# Substitutions in a minibinder against a Geomicrobium DUF1871 protein

The target was a DUF1871 domain-containing protein from an unclassified Geomicrobium.

Target sequence: MTQTIEIAVKKIIDEWDPQLLLLGGAPLDEYDVEIKQIIVQLEKTSDANHLANRIKQIFDESFSDDHDWNACVRVAHIIWQERSSNH

Starting binder: SARIRSVTVEGGLVAIDITADSKDEAKAEAKRFLRENGYRPAARVIPDSDREPPSFVAYAPNRPLTAAELQQ

Here is the predicted structure of the unmutated complex.
């Protein structure tokens, strides 16, 4: 089955689960607002580190938190590889 | 001002029911509660009612920080 970029991003973000909310039993759409924002930013970013910065900004604002930069970079590189594979 | 009306455990989550004058005040109160009870003070609050004073719910994982995490 061929994944769309939207499905790939959702899988990556939900597996990351940075607030541990999915692990705790939150609805499966818990992060979908942030996922939509990431997809918009993916069209506007020039490399994976730029995307990592946007992911951190999105999640920090949504949860009033300070998300781990290295985690944001790891997630961004995985997403970027999916984008590159689907060009 | 903000006031917590109830705190419940729902599976692996803590649900915090808050009355407050604004979303920002509810968020601050939720974070204060989490910090005081040994949790990571991070919360998204969701409006629950338009009644006066307004109501909000915050969810957090039912996972208190370890001693090592508190030292960081």
């Amino acid at each position: 089955m061929t994944q769309t970029i939207e499905i790939a991003v959702k899988k990556i973000i939900d597996e990351w689960d940075p607030q541990l909310l999915l692990l705790g039993g939150a609805p499966l759409d818990e992060y979908d607002v942030e996922i939509k924002q990431i997809i918009v930013q993916l069209e506007k970013t020039s490399d994976a580190n730029h995307l990592a910065n946007r992911i951190k900004q999105i999640f920090d604002e949504s949860f009033s938190d300070d998300h781990d930069w290295n985690a944001c970079v790891r997630v961004a590189h995985i997403i970027w590889q999916e984008r590159s594979s689907n060009h | 001002s903000a006031r917590i009306r109830s705190v419940t455990v729902e599976g692996g989550l803590v649900a915090i029911d808050i009355t407050a004058d604004s979303k920002d005040e509810a968020k601050a109160e939720a974070k204060r509660f989490l910090r005081e009870n040994g949790y990571r003070p991070a919360a998204r609050v969701i409006p629950d009612s338009d009644r006066e004073p307004p109501s909000f719910v915050a969810y957090a994982p039912n996972r208190p920080l370890t001693a090592a995490e508190l030292q960081q």

Every structure and outcome here reflects a computer model's view of the interface, not a laboratory measurement.

## L13→M, R40→Y and R44→Y

Combining L13→M, R40→Y and R44→Y made predicted affinity far lower than that of the starting design. The binder's R44, on strand 3, had formed salt bridges with target E30 and E34, while its loop residue R40 had paired with target D65. The mutant could not be placed reliably, but removing positive charges that faced an acidic surface was a plausible cause.

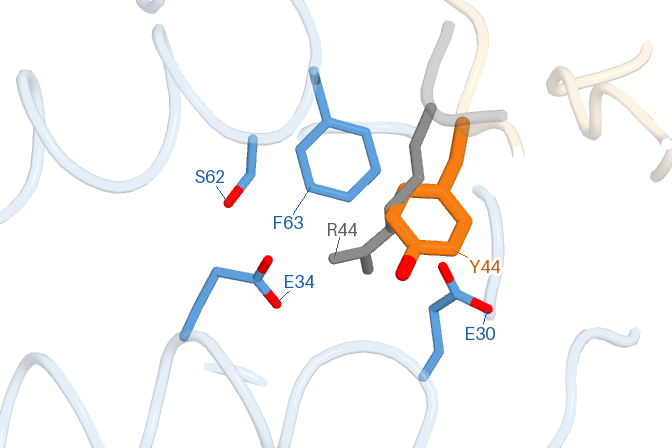
R44→Y overlaid on the earlier pose, with the old side chain gray, the new one orange and target E30, E34, S62 and F63 blue. Dashes in these pictures mark polar contacts in a single prediction; some don't hold up in repeat predictions, and the text doesn't count them.

## K31→R, A42→G and R63→E

The mutant carrying K31→R, A42→G and R63→E greatly underperformed in silico. Binder K31, on helix 1, had hydrogen-bonded to the backbone of target S64, and the binder's loop residue A42 had rested against target D65. Arginine has a bulkier tip than lysine, and glycine lacks alanine's methyl group, so either contact may have suffered; no dependable complex emerged to show which.

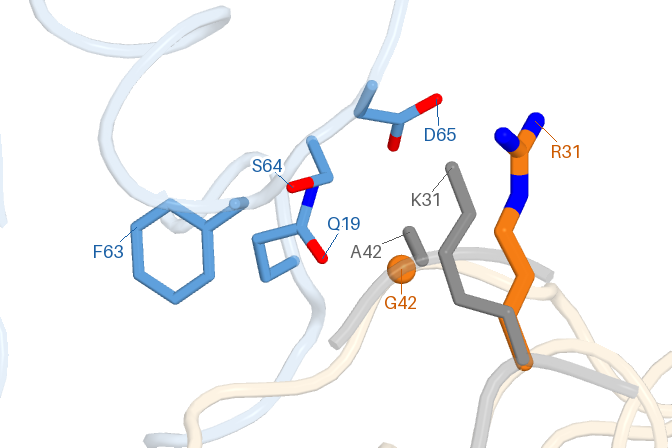
K31→R and A42→G overlaid on the earlier pose, near target Q19, F63, S64 and D65.

## K27→Y, A43→Y and P61→S

Together, K27→Y, A43→Y and P61→S were predicted to weaken binding sharply. On the binder, helix 1 residue K27 had hydrogen-bonded to target S64, loop residue A43 had bonded backbone to backbone with target F63, and strand 4 residue P61 had leaned on target L20. The new arrangement was uncertain, though tyrosines may have crowded the interface, and polar serine was probably a poor partner for leucine.

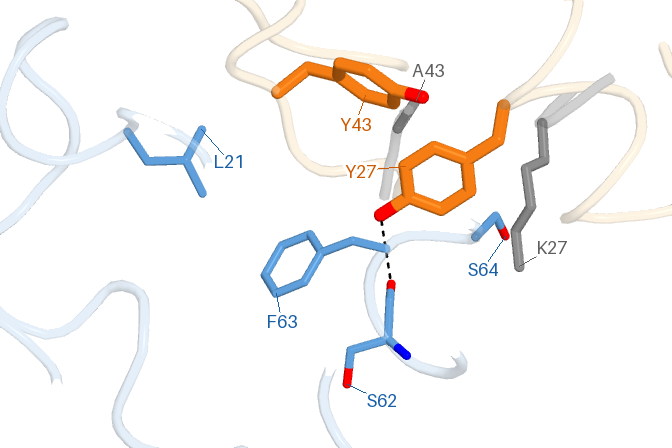
K27→Y and A43→Y with target L21, S62, F63 and S64.

## R40→F, R44→E and P61→G

Predicted affinity was much lower with R40→F, R44→E and P61→G. No trustworthy pose resulted, but glutamate at binder position 44 would have faced target E30 and E34, likely turning attraction into repulsion. Phenylalanine also had no charge to offer target D65.

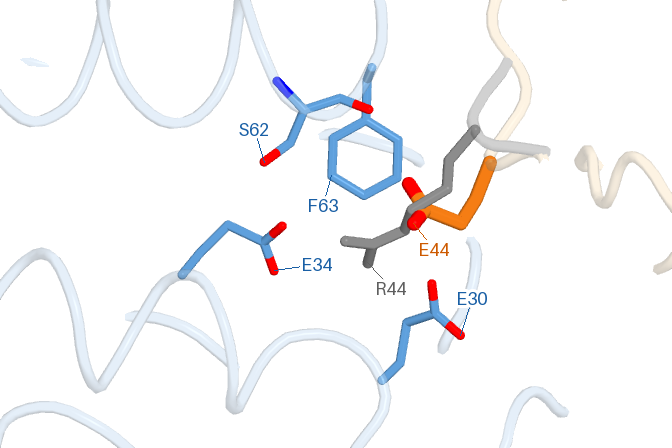
R44→E overlaid on the earlier pose, beside target E30, E34, S62 and F63.

## L13→A, A60→S and P61→E

With L13→A, A60→S and P61→E, the binder underperformed badly in silico. Its L13, on strand 2, had nestled against target L21, G24 and A26, while its A60 had only grazed target L21. Shortening the leucine and bringing a charge toward target L20 probably cost hydrophobic contact, although the mutant's position remained unresolved.

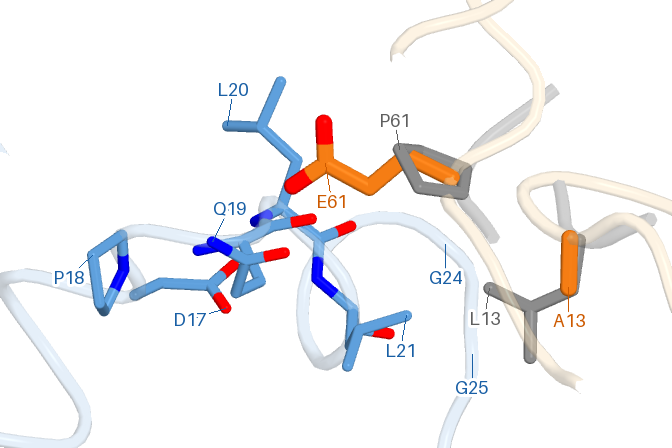
L13→A and P61→E overlaid on the earlier pose, near target residues including L20, L21 and G24.

## Y59→K, P61→A and A67→E

The combination of Y59→K, P61→A and A67→E outperformed the starting design in silico. On binder strand 4, Y59 had merely brushed target L21, whereas K59 formed a salt bridge with target E30. Binder A61 preserved the contact with target L20, and binder R63 now settled against that leucine too. Position 67, on binder helix 2, had no lasting target contact before or after.

The new charge pair was an appealing explanation, but no substitution was tested alone. All three were carried forward in the best design so far.

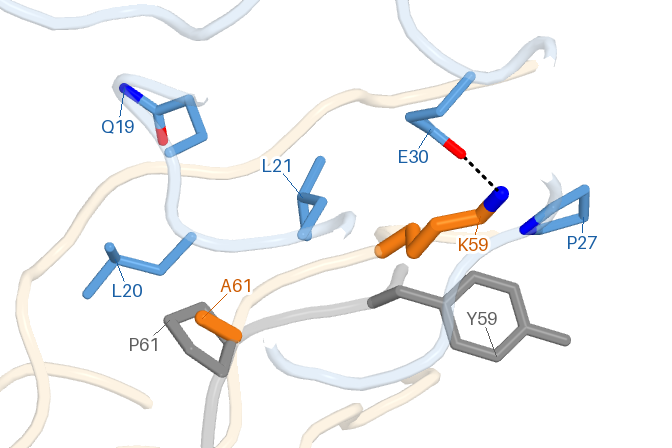
P61→A and Y59→K with target Q19, L20, L21, P27 and E30.

## E10→V, L13→Q and P41→E

Adding E10→V, L13→Q and P41→E left predicted affinity far lower than that of the best design so far. Binder E10 and P41 had only skimmed target G24 and S64, respectively. Without a reliable complex, one possible explanation was that polar glutamine suited the nonpolar patch around target L21 less well than leucine had.

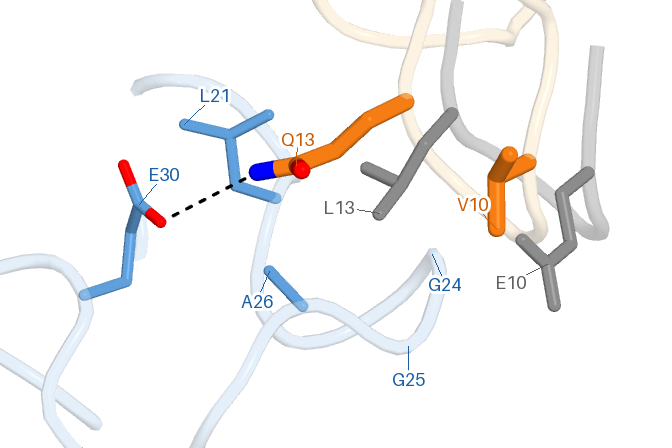
L13→Q and E10→V with target L21, G24, G25, A26 and E30.

## G11→M, A42→N and K59→R

G11→M, A42→N and K59→R were jointly predicted to weaken binding greatly. Binder N42 traded contact with target D65 for a hydrogen bond to target Q19, and binder R59 kept the salt bridge to target E30 while also touching P27. However, next to the new M11, binder G12 lost its backbone hydrogen bond to target G24, and binder L13 lost contact with the same residue. Binder K31 also lost its hydrogen bond to target S64. The local gains apparently did not repay these losses.

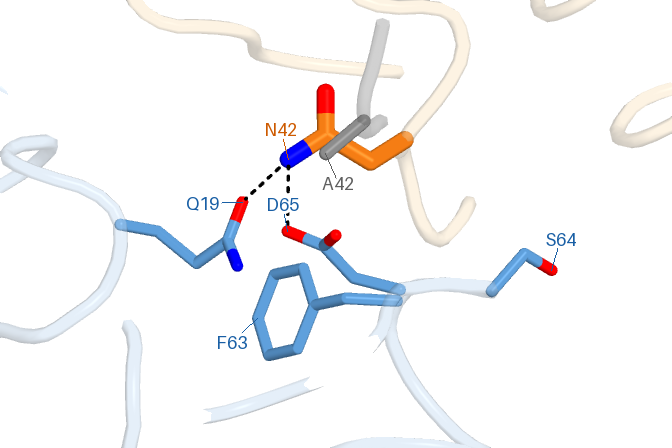
A42→N with target Q19, F63, S64 and D65.

## G12→W, A43→Q and R63→Y

The G12→W, A43→Q and R63→Y mutant underperformed by a wide margin in silico. Binder loop residues G12 and A43 had both hydrogen-bonded to the target through their backbones. Glycine permits shapes that other residues resist, so tryptophan may have distorted the loop beside target G24, but the modelled placement was too uncertain to tell.

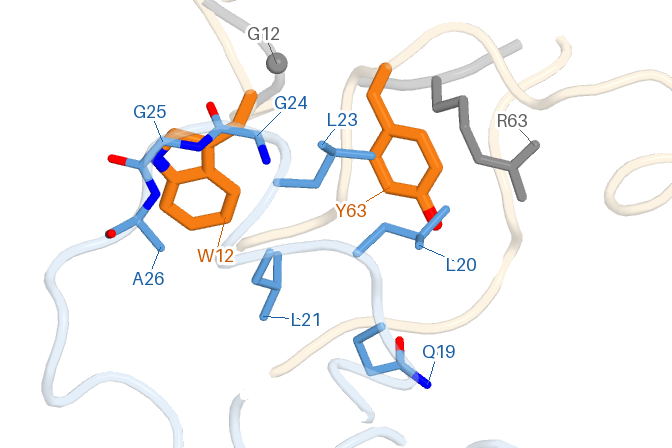
G12→W and R63→Y overlaid on the earlier pose, near target residues including L20, L21 and G24.

## L13→K, R44→K and R63→D

Far lower predicted affinity followed L13→K, R44→K and R63→D. No convincing complex emerged. Binder position 13 now brought a charge to a nonpolar patch, and position 63 had less reach toward target L20. Lysine preserved the charge of binder R44 but perhaps could not replace an arginine that had also bonded to the backbone of target E30 and lain against target F63.

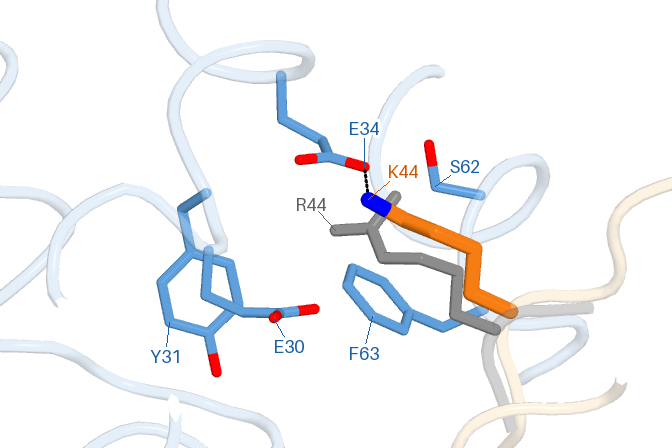
R44→K with target E30, Y31, E34, S62 and F63.

## K27→Q, P41→R and A61→M

Introducing K27→Q, P41→R and A61→M was predicted to weaken binding severely. Binder position 27 exchanged the salt bridge it had made to target E61 in the best design so far for hydrogen bonds to target S62 and S64. Binder R41 engaged target P18, Q19 and D65, binder M61 stayed against target L20, and the binder's C-terminal end gained contacts.

Meanwhile, binder R40 and K59 lost their salt bridges, and binder A42 left target D65. New interactions seemed to have displaced more useful ones.

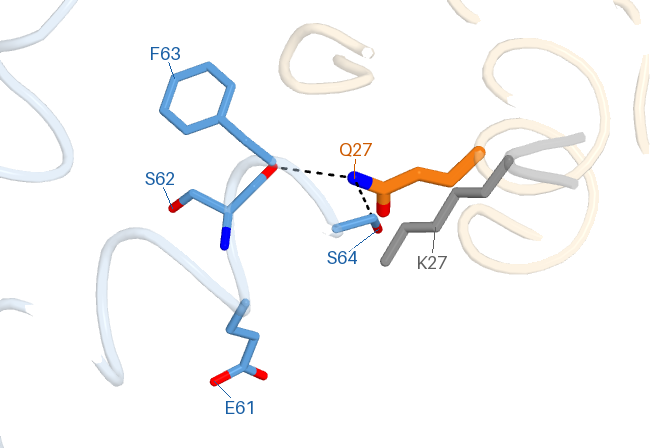
K27→Q with target E61, S62, F63 and S64.

## R40→N, A42→M and K59→E

The binder bearing R40→N, A42→M and K59→E had much lower predicted affinity. Although its pose was unclear, asparagine removed the charge that had paired with target D65, and glutamate would likely have repelled target E30 where lysine had attracted it.

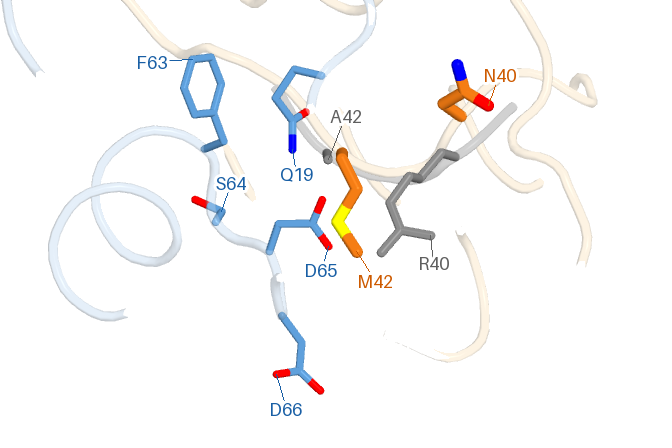
A42→M and R40→N overlaid on the earlier pose, near target Q19, F63, S64, D65 and D66.

## R40→N, A43→K and K59→R

R40→N with A43→K and K59→R also underperformed heavily in silico. This time binder position 59 stayed positive, yet the complex could not be modelled with confidence. Losing the salt bridge to target D65 may have contributed, as may placing a long, charged side chain near target F63.

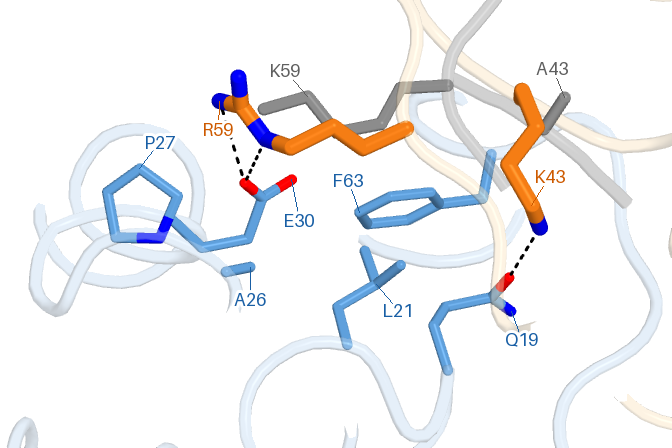
K59→R and A43→K with target residues including L21, P27, E30 and F63.

## K27→R, A43→L and A61→S

After K27→R, A43→L and A61→S, predicted affinity was lower. Binder R27 hydrogen-bonded to target S64 in place of the salt bridge to target E61, and binder L43 retained the backbone bond to target F63. Binder S61 only grazed target Q19, L20 and L21, suggesting that the hydrophobic contact made by alanine had been useful.

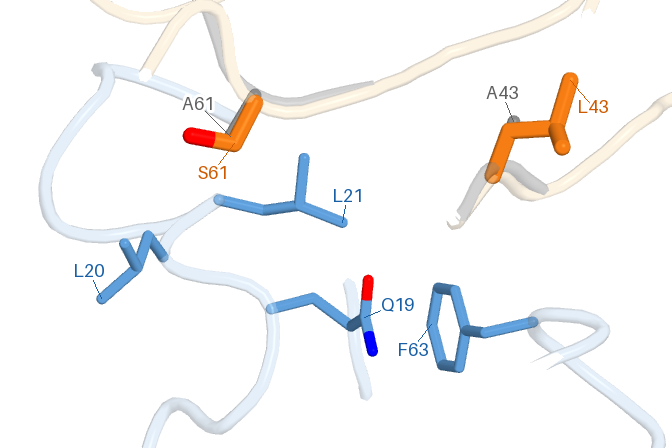
A43→L and A61→S with target Q19, L20, L21 and F63.

## A43→V, V57→K and R63→Q

A43→V, V57→K and R63→Q were together predicted to strengthen binding. Binder V43 kept the backbone bond to target F63, binder Q63 still lay against target L20, and position 57 on binder strand 4 remained without a persistent contact. Elsewhere, binder K59 gained contact with target L21, while binder E69 drew near the like-charged target D65.

The added packing may have outweighed that repulsion, though no single substitution could be credited. This mutant became the best design so far.

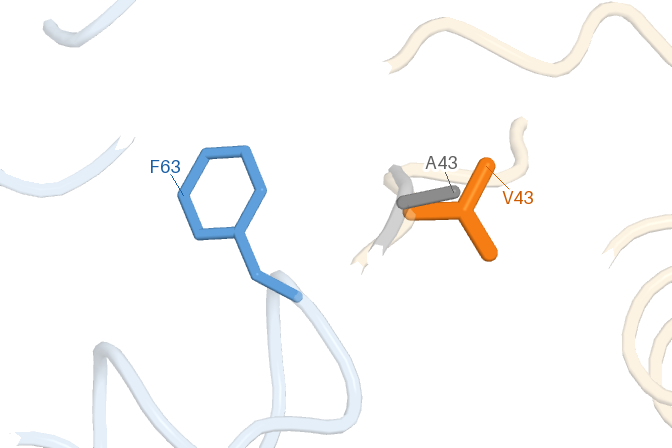
A43→V beside target F63.

## L13→A, K59→N and Q63→Y

Built on that design, the L13→A, K59→N and Q63→Y mutant had far lower predicted affinity. Binder L13 and K59 had both touched target L21, and their shorter replacements probably gave up that packing along with the salt bridge to target E30. No reliable pose was available to confirm this.

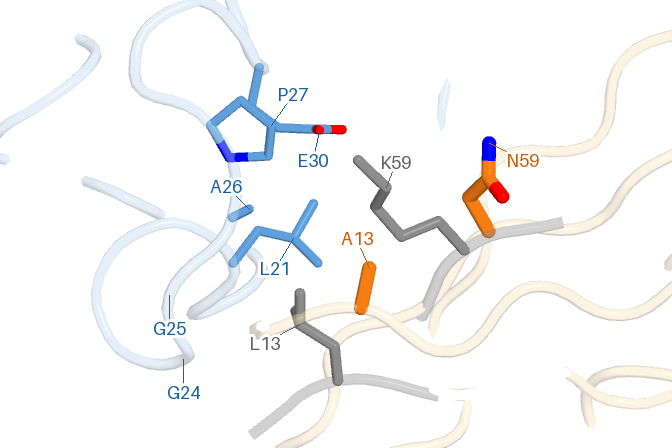
L13→A and K59→N with target residues including L21, G24, A26 and E30.

## V9→R, P54→G and S55→H

With V9→R, P54→G and S55→H, the binder greatly underperformed in silico. These positions, on its strand 1, a loop and strand 4, made no stable target contact before or after, so the contacts did not explain the drop.

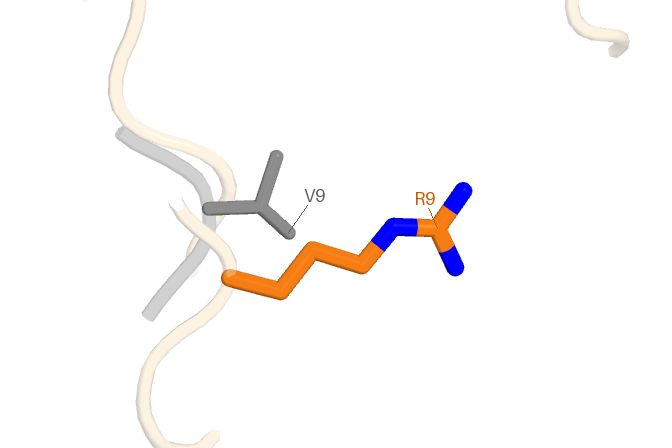
V9→R, with no target residue close enough to be drawn.

## I16→L, E36→Q and S55→H

I16→L, E36→Q and S55→H were predicted to weaken binding markedly. None of these sites, on binder strand 2, helix 1 and strand 4, engaged the target consistently. Binder K59 lost contact with target L21, and binder E69 no longer sat near target D65, hinting at an indirect shift but hardly explaining so large a decline.

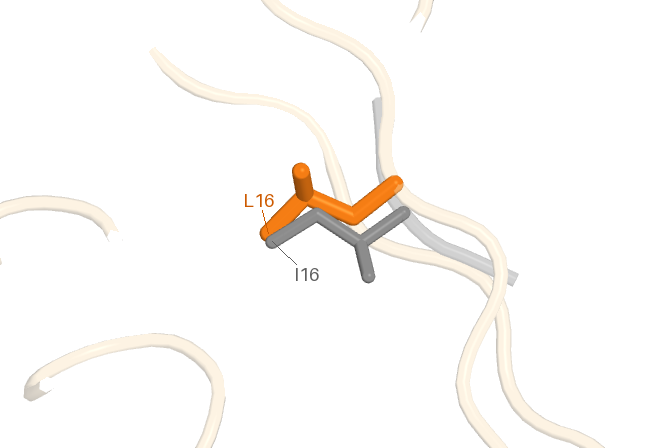
I16→L, with no target residue near enough to be shown.

## The resulting design

The best design overall carried A43→V, V57→K, Y59→K, P61→A, R63→Q and A67→E. Its predicted affinity was far higher than that of the starting binder, and its interface was modelled with confidence.

Final binder: SARIRSVTVEGGLVAIDITADSKDEAKAEAKRFLRENGYRPAVRVIPDSDREPPSFKAKAANQPLTEAELQQ

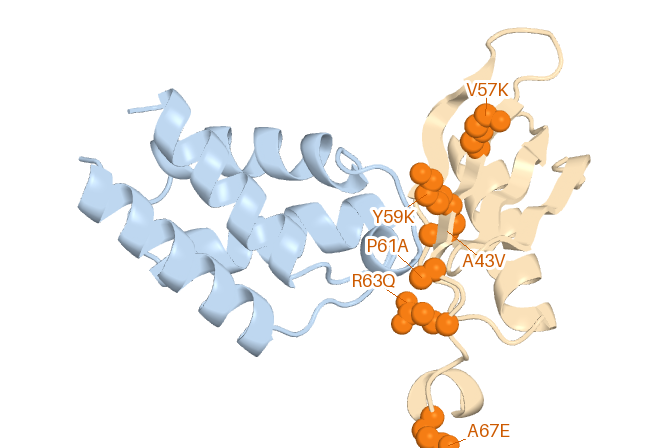
The whole final complex, with the target pale blue, the binder pale orange and side chains that differ from the start as orange spheres.

## What this target wants from a binder

The predictions favored positive side chains facing the target's acids: binder R44 against target E30 and E34, binder K59 against target E30, and binder R40 against target D65. They also favored leucine at binder position 13 against target L21, G24 and A26, with a small, nonpolar alanine at 61 and glutamine at 63 against target L20.

Hydrogen bonds to the target's backbone completed the preferred interface, linking binder G12 to target G24, binder V43 to target F63, and binder K31 to target S64. Compact binder A42 fitted against target D65.

The predictions disfavored mutants that removed or reversed the key positive charges, replaced binder L13, or put bulky residues at binder positions 11, 12, 42 or 43. Even lysine–arginine swaps and changes outside the interface appeared in mutants with much lower predicted affinity. Because substitutions always came in groups, these preferences remained inferences from combinations.